# Fitting an antibody to a helix of MutS2

How does an antibody hold a helix that presents charged and oily side chains almost side by side? Covering the oily ones releases water, but covering a charge is costly unless a polar partner takes the water's place. This site poses that problem on endonuclease MutS2 from Deltaproteobacteria bacterium HGW-Deltaproteobacteria-20, whose sequence here may represent a single domain.

Target: MECDLRGMALDEELMELDRYLDLAIMSGLHEVSIIHGKGTGTLRTGIQRHLKGLRQVNSYRLGLYGEGEDGVTVVELK

Starting antibody Fv: VH: EVQLQQSGPELVKPGASVKVSCKASGYTDKFSLMYWVKQNHGESLEWIAYINSSYSSAFYNQKFQGKATVTLDKSSSTAFMHLNSLTSEDSAVYYCARMYERQQFWGQGTLVTVSA VL: QAVVTQESALTTSPGETVTLTCRSSTGAITNKIFPNWVQEKPDHLFSGLIGVRGKRYPGVPARFSGSLTGDKAVLTITGAQTEDEAIYFCALLTINDFVFGGGTKLTVL

This is the structural model for those sequences.
């Protein structure tokens, strides 16, 4: 399951991300992928900093080969 | 094992307000996603709102915007739902439910009866 | 707004396989729609059964399984038991909406 945030301003993206994570939790998902793109890394860094503050997030990592690599953050939910 | 305990039944007049509580037992300050459901005369279910303990705001079903207000007291592990300006259409059984550690728990329900 | 449709009632017998369905008025249940199944037993006893991707919640018997087929979510009970007599609600969850079906009353004779 993927949440695509590309092309959005950071504040808009964080609000949509929060809704998506809540939806995933209520639906029994344990892992989701966030598509933020490779770009300059500003969006990636902002998203990962935000994830650190969320109690529903167990861990996160960059995508592996075939998952989108550093254009994707994979989130493990509690 | 975590269980949800809801407040007892309410009998109120039209125009009044009620506050329903939902206490989670057996845990401390851990992540919780609590949500509220209305059951009309034991039939249809309607989602009302949810609140995520990671942030203080709640998200509402548009139908219940302005009718319901949900809050979470983390120190007591208790969620609250306030219903205002009650009419006979608000008479229902109201449930809280919780996502916690990949499990789904439901409260026992709170009967709200709005009678003149 | 989406309408979620379920069979109003079904009857089966102990040991039989029974299938309950859940449809959205907005079409296919495939992408950003997250089906969830909830059981209501007598005395208003609600329990989560199956979340997205058909994963059973802890403690749910293996005879319960969930799947997606085209435009519907499906709950299958393989080898129904008398204790499975209950009302089964489908909920379809999206970022913008959280909609319950009308529920299916399952009778096990």
């Amino acid at each position: 399951m993927e949440c695509d945030l590309r092309g959005m301003a950071l504040d808009e993206e964080l609000m949509e991300l929060d809704r998506y994570l809540d939806l995933a939790i209520m639906s029994g998902l344990h892992e989701v992928s966030i598509i933020h793109g490779k770009g300059t890394g500003t969006l990636r860094t902002g998203i990962q900093r935000h994830l650190k503050g969320l109690r529903q997030v167990n861990s996160y990592r960059l995508g592996l080969y075939g998952e989108g690599e550093d254009g994707v953050t994979v989130v493990e939910l509690k | 094992e975590v269980q949800l305990q809801q407040s007892g039944p309410e009998l109120v007049k039209p125009g009044a307000s009620v506050k329903v509580s939902c206490k989670a037992s057996g845990y401390t300050d851990k992540f919780s996603l609590m949500y509220w459901v209305k059951q009309n005369h034991g039939e249809s279910l309607e989602w009302i709102a949810y609140i995520n303990s990671s942030y203080s705001s709640a998200f509402y079903n548009q139908k219940f915007q302005g009718k319901a207000t949900v809050t979470l007291d983390k120190s007591s592990s208790t969620a609250f739902m306030h219903l205002n300006s009650l009419t006979s259409e608000d008479s229902a059984v109201y449930y809280c439910a919780r996502m916690y550690e990949r499990q789904q728990f439901w409260g026992q329900g709170t009967l709200v009866t709005v009678s003149a | 707004q989406a309408v979620v449709t379920q069979e109003s009632a079904l009857t089966t017998s102990p040991g039989e396989t029974v299938t309950l369905t859940c449809r959205s008025s907005t079409g296919a249940i495939t992408n950003k729609i997250f089906p969830n199944w909830v059981q209501e037993k007598p005395d208003h006893l609600f329990s989560g059964l199956i979340g997205v991707r058909g994963k059973r919640y802890p403690g749910v018997p293996a005879r319960f399984s969930g799947s997606l087929t085209g435009d519907k979510a499906v709950l299958t009970i393989t080898g129904a038991q008398t204790e499975d007599e209950a009302i089964y609600f489908c909920a379809l969850l999206t970022i913008n909406d959280f909609v319950f079906g009308g529920g299916t009353k399952l009778t096990v004779l």

All structures and effects here come from computation, and none from experiment. Numbering runs sequentially along each chain, not by an antibody scheme. Antibody residues are marked VH or VL, and unmarked residues belong to the target.

The helix carries charged D18, R19 and D22, then hydrophobic L23, I25 and M26, and leads through S27 into a loop of G28, L29 and H30. Each mutant is compared with the parent sequence, meaning the best design up to that point.

## VH S54Y and VL T94V

VH S54 hydrogen-bonds to Q56, while VL T94 only grazes L23. Would these substitutions be considered affinity-maturing?

No, they are predicted to erode affinity. The mutant has no reliable modelled pose, so its contacts cannot be read. Tyrosine may be too large for the serine's place, or valine may miss the threonine's hydroxyl.

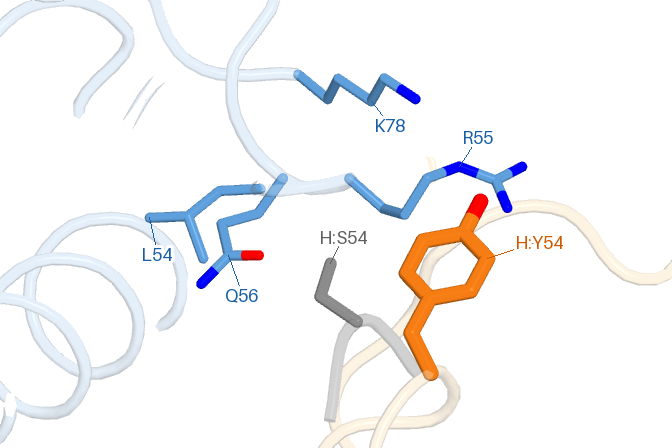
VH S54Y near target L54, R55, Q56 and K78, with the old side chain gray, the new one orange and target residues blue. The close-ups each come from a single predicted structure, whose polar contacts are dashed; the text follows the consensus of the predictions, so the two can differ.

## VL Y57F/I95Q

VL Y57 rests against G28, and VL I95 against Y20 and L23. Is binding diminished in this mutant?

No, predicted binding is about the same, and the parent stays. VL F57 still meets G28. VL Q95 keeps L23 and trades the Y20 contact for hydrogen bonds to the E16 backbone and to R19, so polar contacts may be compensating for lost packing.

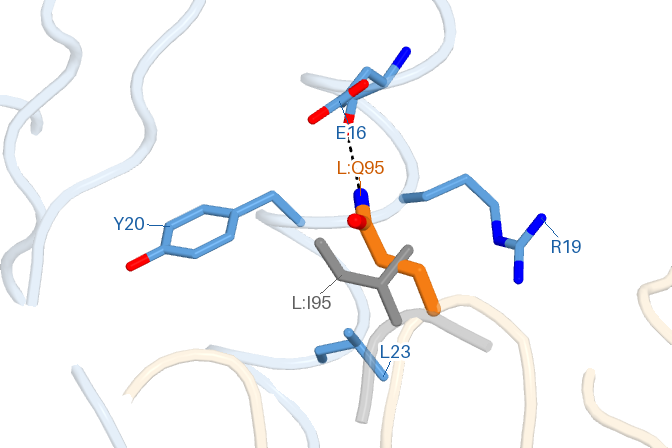
VL I95Q beside target E16, R19, Y20 and L23.

## VH Y55F and VL G51S

VH Y55 lies against D18 and hydrogen-bonds to D22, while VL G51, in the framework, just brushes S27. Is this pair a gain, a loss or a wash?

A large predicted loss, with no dependable pose. Phenylalanine lacks the hydroxyl that reaches D22, and serine adds a side chain where there may be no room. Either could be responsible.

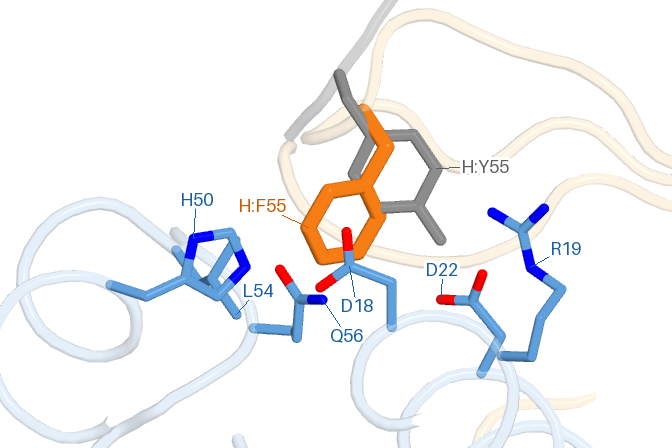
VH Y55F, overlaid on the parent's pose, with target D18, R19, D22 and Q56 among the residues drawn.

## VH L33Y/Y50D

VH L33 touches D22, I25 and M26. VH Y50 hydrogen-bonds to R19 and D22 and packs against D22 and M26. Would changing both mature affinity?

No, predicted affinity falls sharply, and the model cannot place the mutant with confidence. The aspartate probably brings negative charge too near D22, while the new tyrosine may crowd the helix.

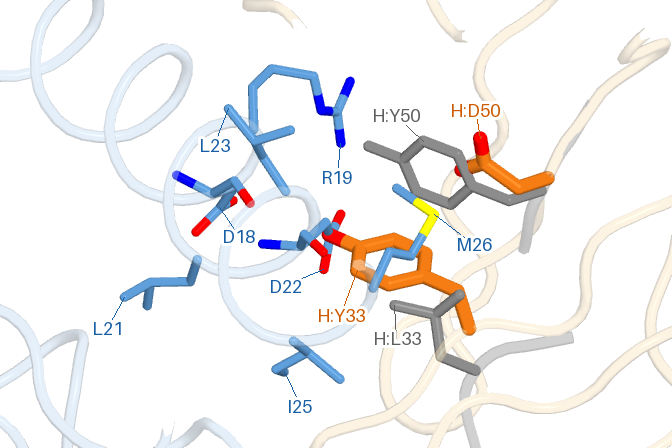
VH L33Y/Y50D, overlaid on the parent's pose, near target R19, D22, I25 and M26.

## VH M99V and VL K55W

VH M99 contacts I25 and M26, and VL K55 lies against H30. Is binding weakened by these substitutions?

No, it is predicted to be greatly enhanced, and this mutant becomes the parent sequence. VH V99 keeps only I25, while VL W55 covers both G28 and H30, and VL Y57 gains a hydrogen bond to the G28 backbone. A flat indole plausibly suits the backbone that glycine leaves exposed, though the compact valine may also contribute.

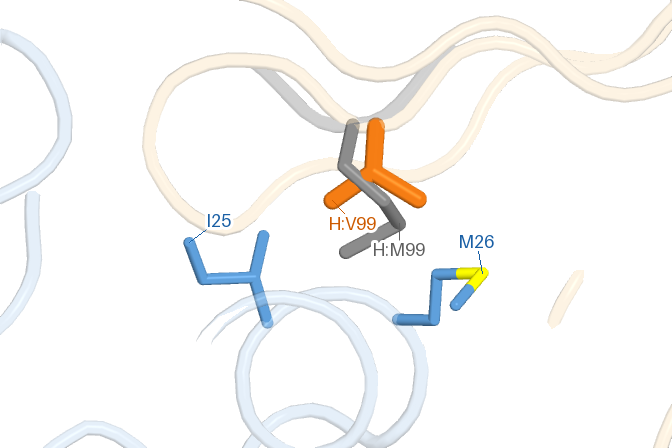
VH M99V beside target I25 and M26.

## VL G54S/W55K

VL G54 has no lasting target contact, and VL W55 covers G28 and H30. Does adding a serine and restoring the lysine give a gain, a loss or a wash?

A large loss in predicted binding. The serine finds no steady partner, the lysine scarcely reaches H30, and the bond from VL Y57 to G28 disappears. This supports a role for the tryptophan, although replacing glycine could also disturb the loop.

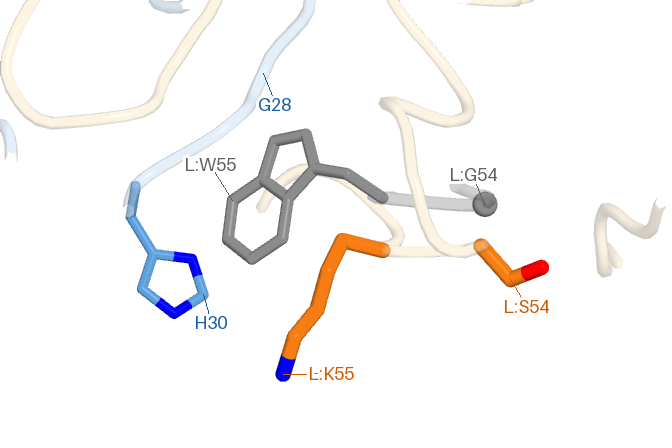
VL G54S/W55K near target G28 and H30.

## VH L33E and VL R53T

VH L33 sits against D22, I25 and M26, and VL R53 against M1. Do these count as affinity-maturing substitutions?

No, modelled affinity erodes severely. Neither new residue holds a contact, and VH F31 loses I25 and Q56. Contacts gained elsewhere, including VH K30 with R55, do not make up for it. Glutamate seems poorly suited to a spot bounded by an acid and hydrophobic side chains.

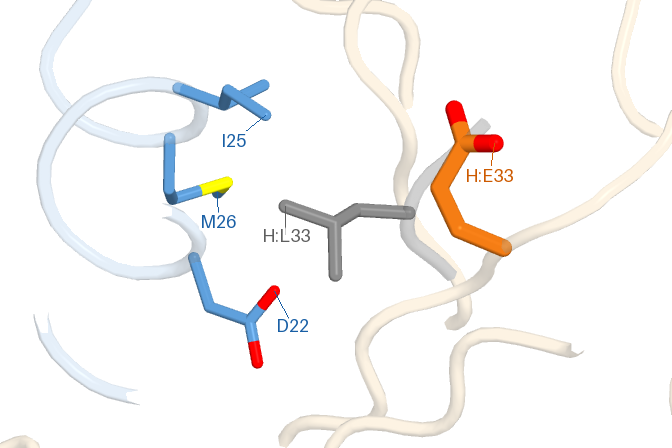
VH L33E with target D22, I25 and M26.

## VH F31Y and VL W55E

VH F31 packs against I25, R55 and Q56, while VL W55 lies over G28 and H30. Is binding reduced in this mutant?

Yes, the predicted reduction is large. VH Y31 keeps its neighbors and adds a hydrogen bond to D22, but VL E55 hardly meets H30, and VH R102 loses its salt bridge to E76. Removal of the indole is the likelier cause, since both mutants that remove it fare badly.

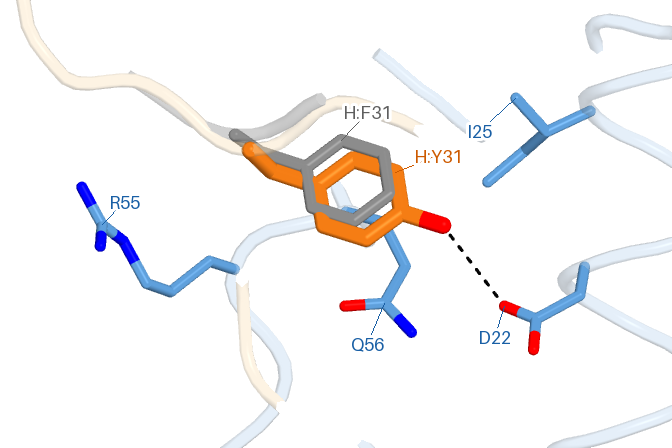
VH F31Y among target D22, I25, R55 and Q56.

## VL F34H/N36Q

VL F34 nestles among M1, Y20, L23, A24, S27 and L29, and VL N36 hydrogen-bonds to S27. Gain, loss or wash?

A heavy predicted loss. VL H34 retains only M1 and L29, while VL Q36 still touches S27 but bonds to the M26 backbone instead. The smaller, more polar histidine probably fills this largely hydrophobic patch poorly, though the longer glutamine may share the blame.

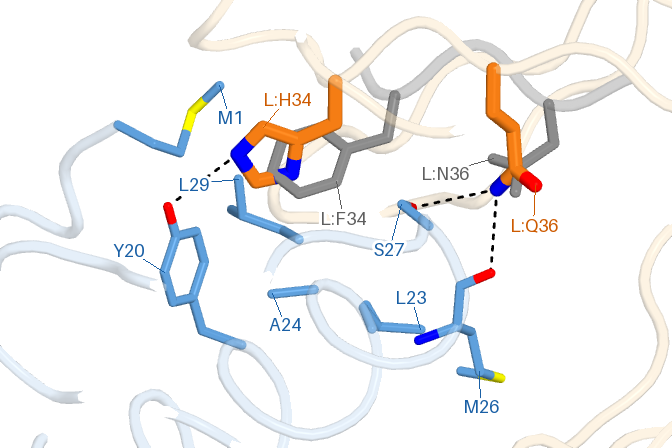
VL F34H/N36Q with target M1, Y20, L23, A24, M26, S27 and L29.

## VH N52S/V99N

VH N52 hydrogen-bonds to D22, and VH V99 touches I25. Would this pair mature affinity?

No, computed affinity drops steeply. VH S52 barely reaches D22, whereas VH N99 contacts I25 and M26 and bonds to the I25 backbone. That new bond may not repay the cost of burying an amide among oily side chains, especially with the bond to D22 gone.

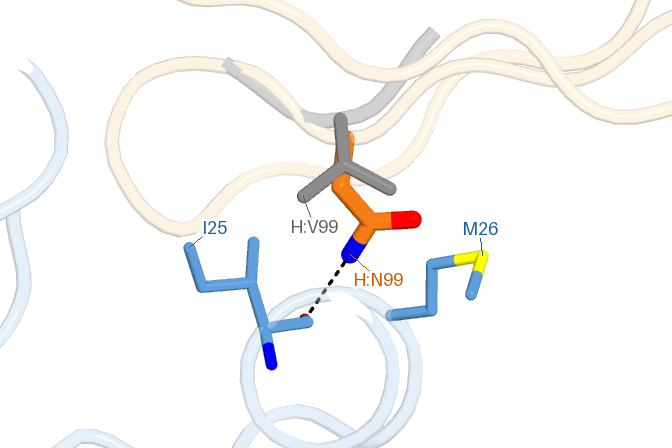
VH V99N beside target I25 and M26.

## VH L33F/N52D

VH L33 packs on the helix at D22, I25 and M26, and VH N52 bonds to D22. Does binding diminish when both change?

Yes, it is predicted to diminish, though less drastically than in the preceding mutant. VH F33 loses I25, VH D52 sets a negative charge close to D22, and the salt bridge from VH R102 to E76 goes. Repulsion between the aspartates is a plausible cause, alongside a poorer fit for the ring.

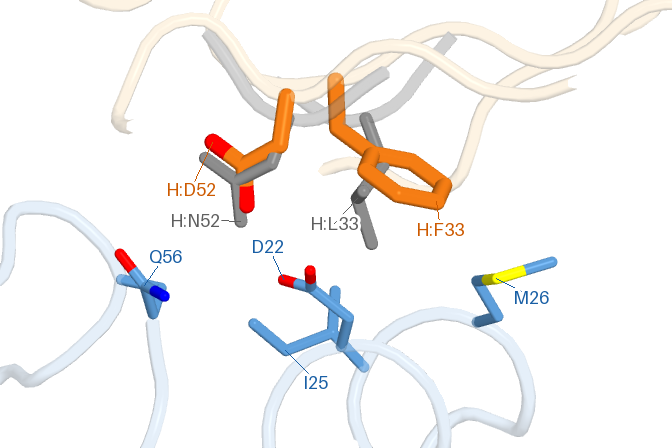
VH L33F/N52D near target D22, I25, M26 and Q56.

## VL N36I/F98W

VL N36 hydrogen-bonds to S27, and VL F98 leans on M26. Is the result a gain, a loss or a wash?

A wash in the prediction, so the parent stays. VL I36 packs against S27 without the hydrogen bond, and VL W98 keeps M26. That bond appears dispensable, unless the larger ring offsets its loss.

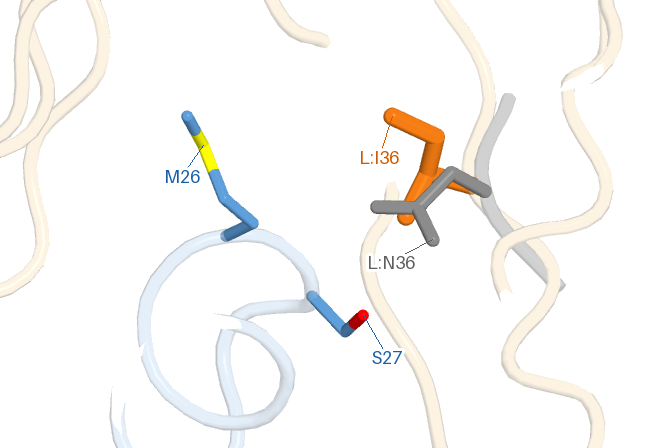
VL N36I beside target M26 and S27.

## VH Y50T and VL T94S

VH Y50 bonds to D22 and packs against both it and M26, while VL T94 grazes L23. Would these substitutions be considered affinity-maturing?

Yes, predicted affinity improves, and this mutant becomes the parent sequence. VH T50 has no steady contact and VL S94 still only grazes L23, so neither explains the gain directly. Instead the interface shifts: VH Y35 now bonds to D22 as VH N52 lets go, and VH F31 and VH L33 leave I25 and pick up L54 and R19, respectively. Removing the bulky tyrosine may let the helix settle differently, although the serine's share is unknown.

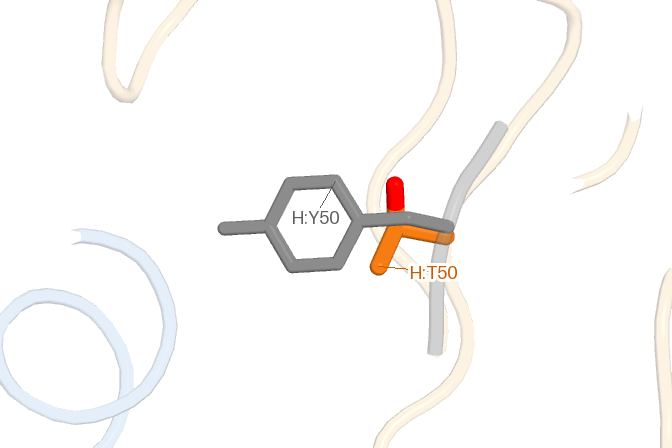
VH Y50T, with the earlier binder overlaid on the new pose and no target residue near enough to draw.

## VH Y55E and VL V52L

VH Y55 now touches M15. VL V52 packs against S27 and L29 and forms a backbone-to-backbone hydrogen bond with S27. Is binding diminished in this mutant?

Yes, greatly so in the prediction, and no credible pose emerges. Leucine may push the paired backbones apart, while glutamate replaces a ring with a negative charge near an acidic stretch of helix.

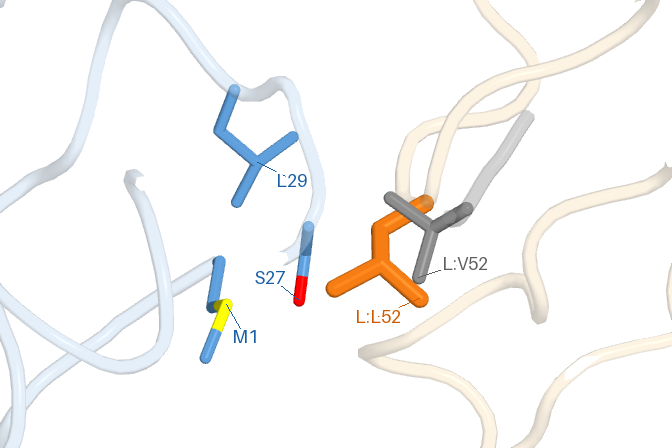
VL V52L near target M1, S27 and L29.

## VH R102F and VL G51L

VH R102 bonds to the backbones of I25, L29 and K78 and packs against I25 and H30. VL G51 brushes S27. Does this pair bring a gain, a loss or a wash?

A large predicted loss, with the pose left uncertain. Phenylalanine cannot donate arginine's hydrogen bonds. Crowding by leucine is also possible, since both mutants that enlarge VL G51 lack a reliable pose.

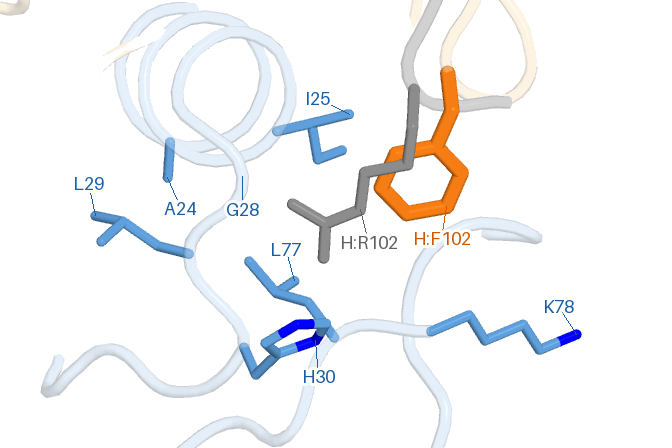
VH R102F with target I25, L29, H30 and K78 among the residues drawn.

## VL V52Y/F98L

VL V52 sits against S27 and L29, and VL F98 now contacts L23. Would changing them mature affinity?

No, affinity is expected to erode badly, and the model settles on no trustworthy pose. As with leucine, a larger residue at VL 52 may obstruct the backbone pairing with S27. Shrinking VL F98 could also leave a gap beside L23.

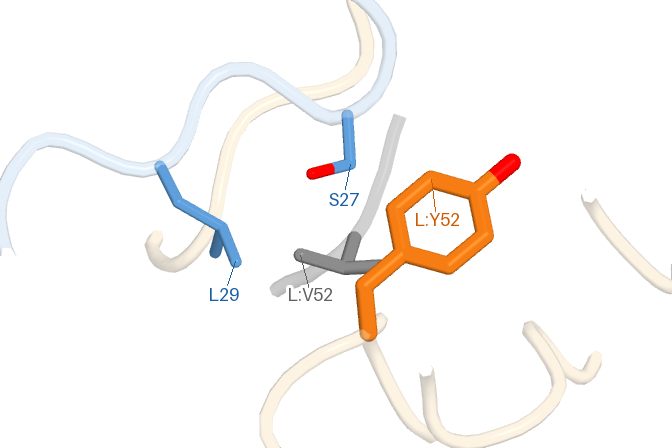
VL V52Y beside target S27 and L29.

## VH Y55R/F59Y

VH Y55 contacts M15, and VH F59 lies against R19. Is binding lessened by these substitutions?

Yes, it is predicted to be plainly weaker. VH R55 touches D18 and forms a salt bridge with D22, while VH Y59 keeps R19 and also bonds to D22. However, VH Y35 loses its bond to D22, and VH L33 returns from R19 to I25 and M26. The new partners for D22 may be pulling the helix out of its more favorable seating.

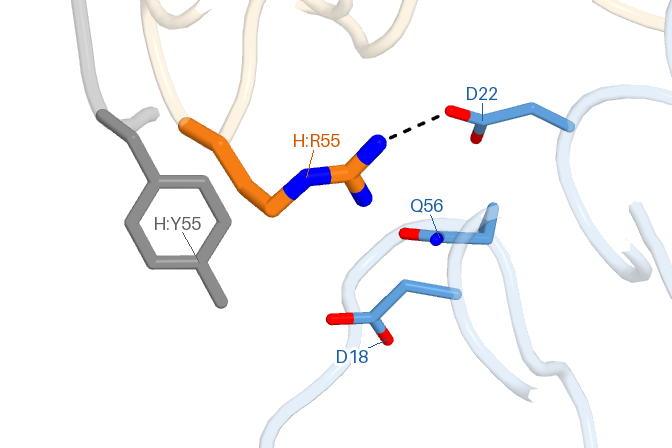
VH Y55R near target D18, D22 and Q56, with the earlier binder overlaid on the new pose.

## What does this target want from a binder?

The best design carries VH Y50T/M99V and VL K55W/T94S. It is predicted to bind far better than the starting antibody, with a confidently modelled interface.

Final antibody Fv: VH: EVQLQQSGPELVKPGASVKVSCKASGYTDKFSLMYWVKQNHGESLEWIATINSSYSSAFYNQKFQGKATVTLDKSSSTAFMHLNSLTSEDSAVYYCARVYERQQFWGQGTLVTVSA VL: QAVVTQESALTTSPGETVTLTCRSSTGAITNKIFPNWVQEKPDHLFSGLIGVRGWRYPGVPARFSGSLTGDKAVLTITGAQTEDEAIYFCALLSINDFVFGGGTKLTVL

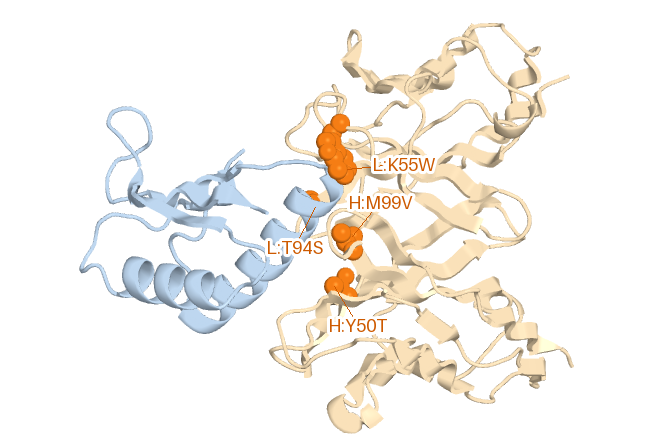
The final complex, with the target pale blue, the binder pale orange and side chains that differ from the start as orange spheres.

Because every mutant pairs two substitutions, the preferences of single positions remain inferences. At the end of the helix and the loop beyond, the predictions favor broad aromatic cover and hydrogen bonds to the target's backbone. VL W55 lies over S27 and G28, and VL F34 spans Y20, L23, S27 and L29. VH R102 and VL Y57 bond to backbone groups, while a compact VL V52, next to VL G51, pairs with S27.

Along the helix, they favor modest hydrophobic side chains at VH L33 and VH V99, a small residue at VH 50, and neutral donors for the acids: VH Y35 for D22 and VH N52 for D18. VH F31, VH Y55 and VH F59 supply aromatic packing, and VL L93 and VL F98 cover L23. VL 36, 57 and 95 appear to allow some variation, as does a larger ring at VL 98.

The predictions disfavor acids near D22, added bulk at VH 33 or VL 51 and 52, and charged replacements for VL W55. They also give no reason to add polar contacts for their own sake, since several mutants gain a hydrogen bond or salt bridge and still lose predicted affinity.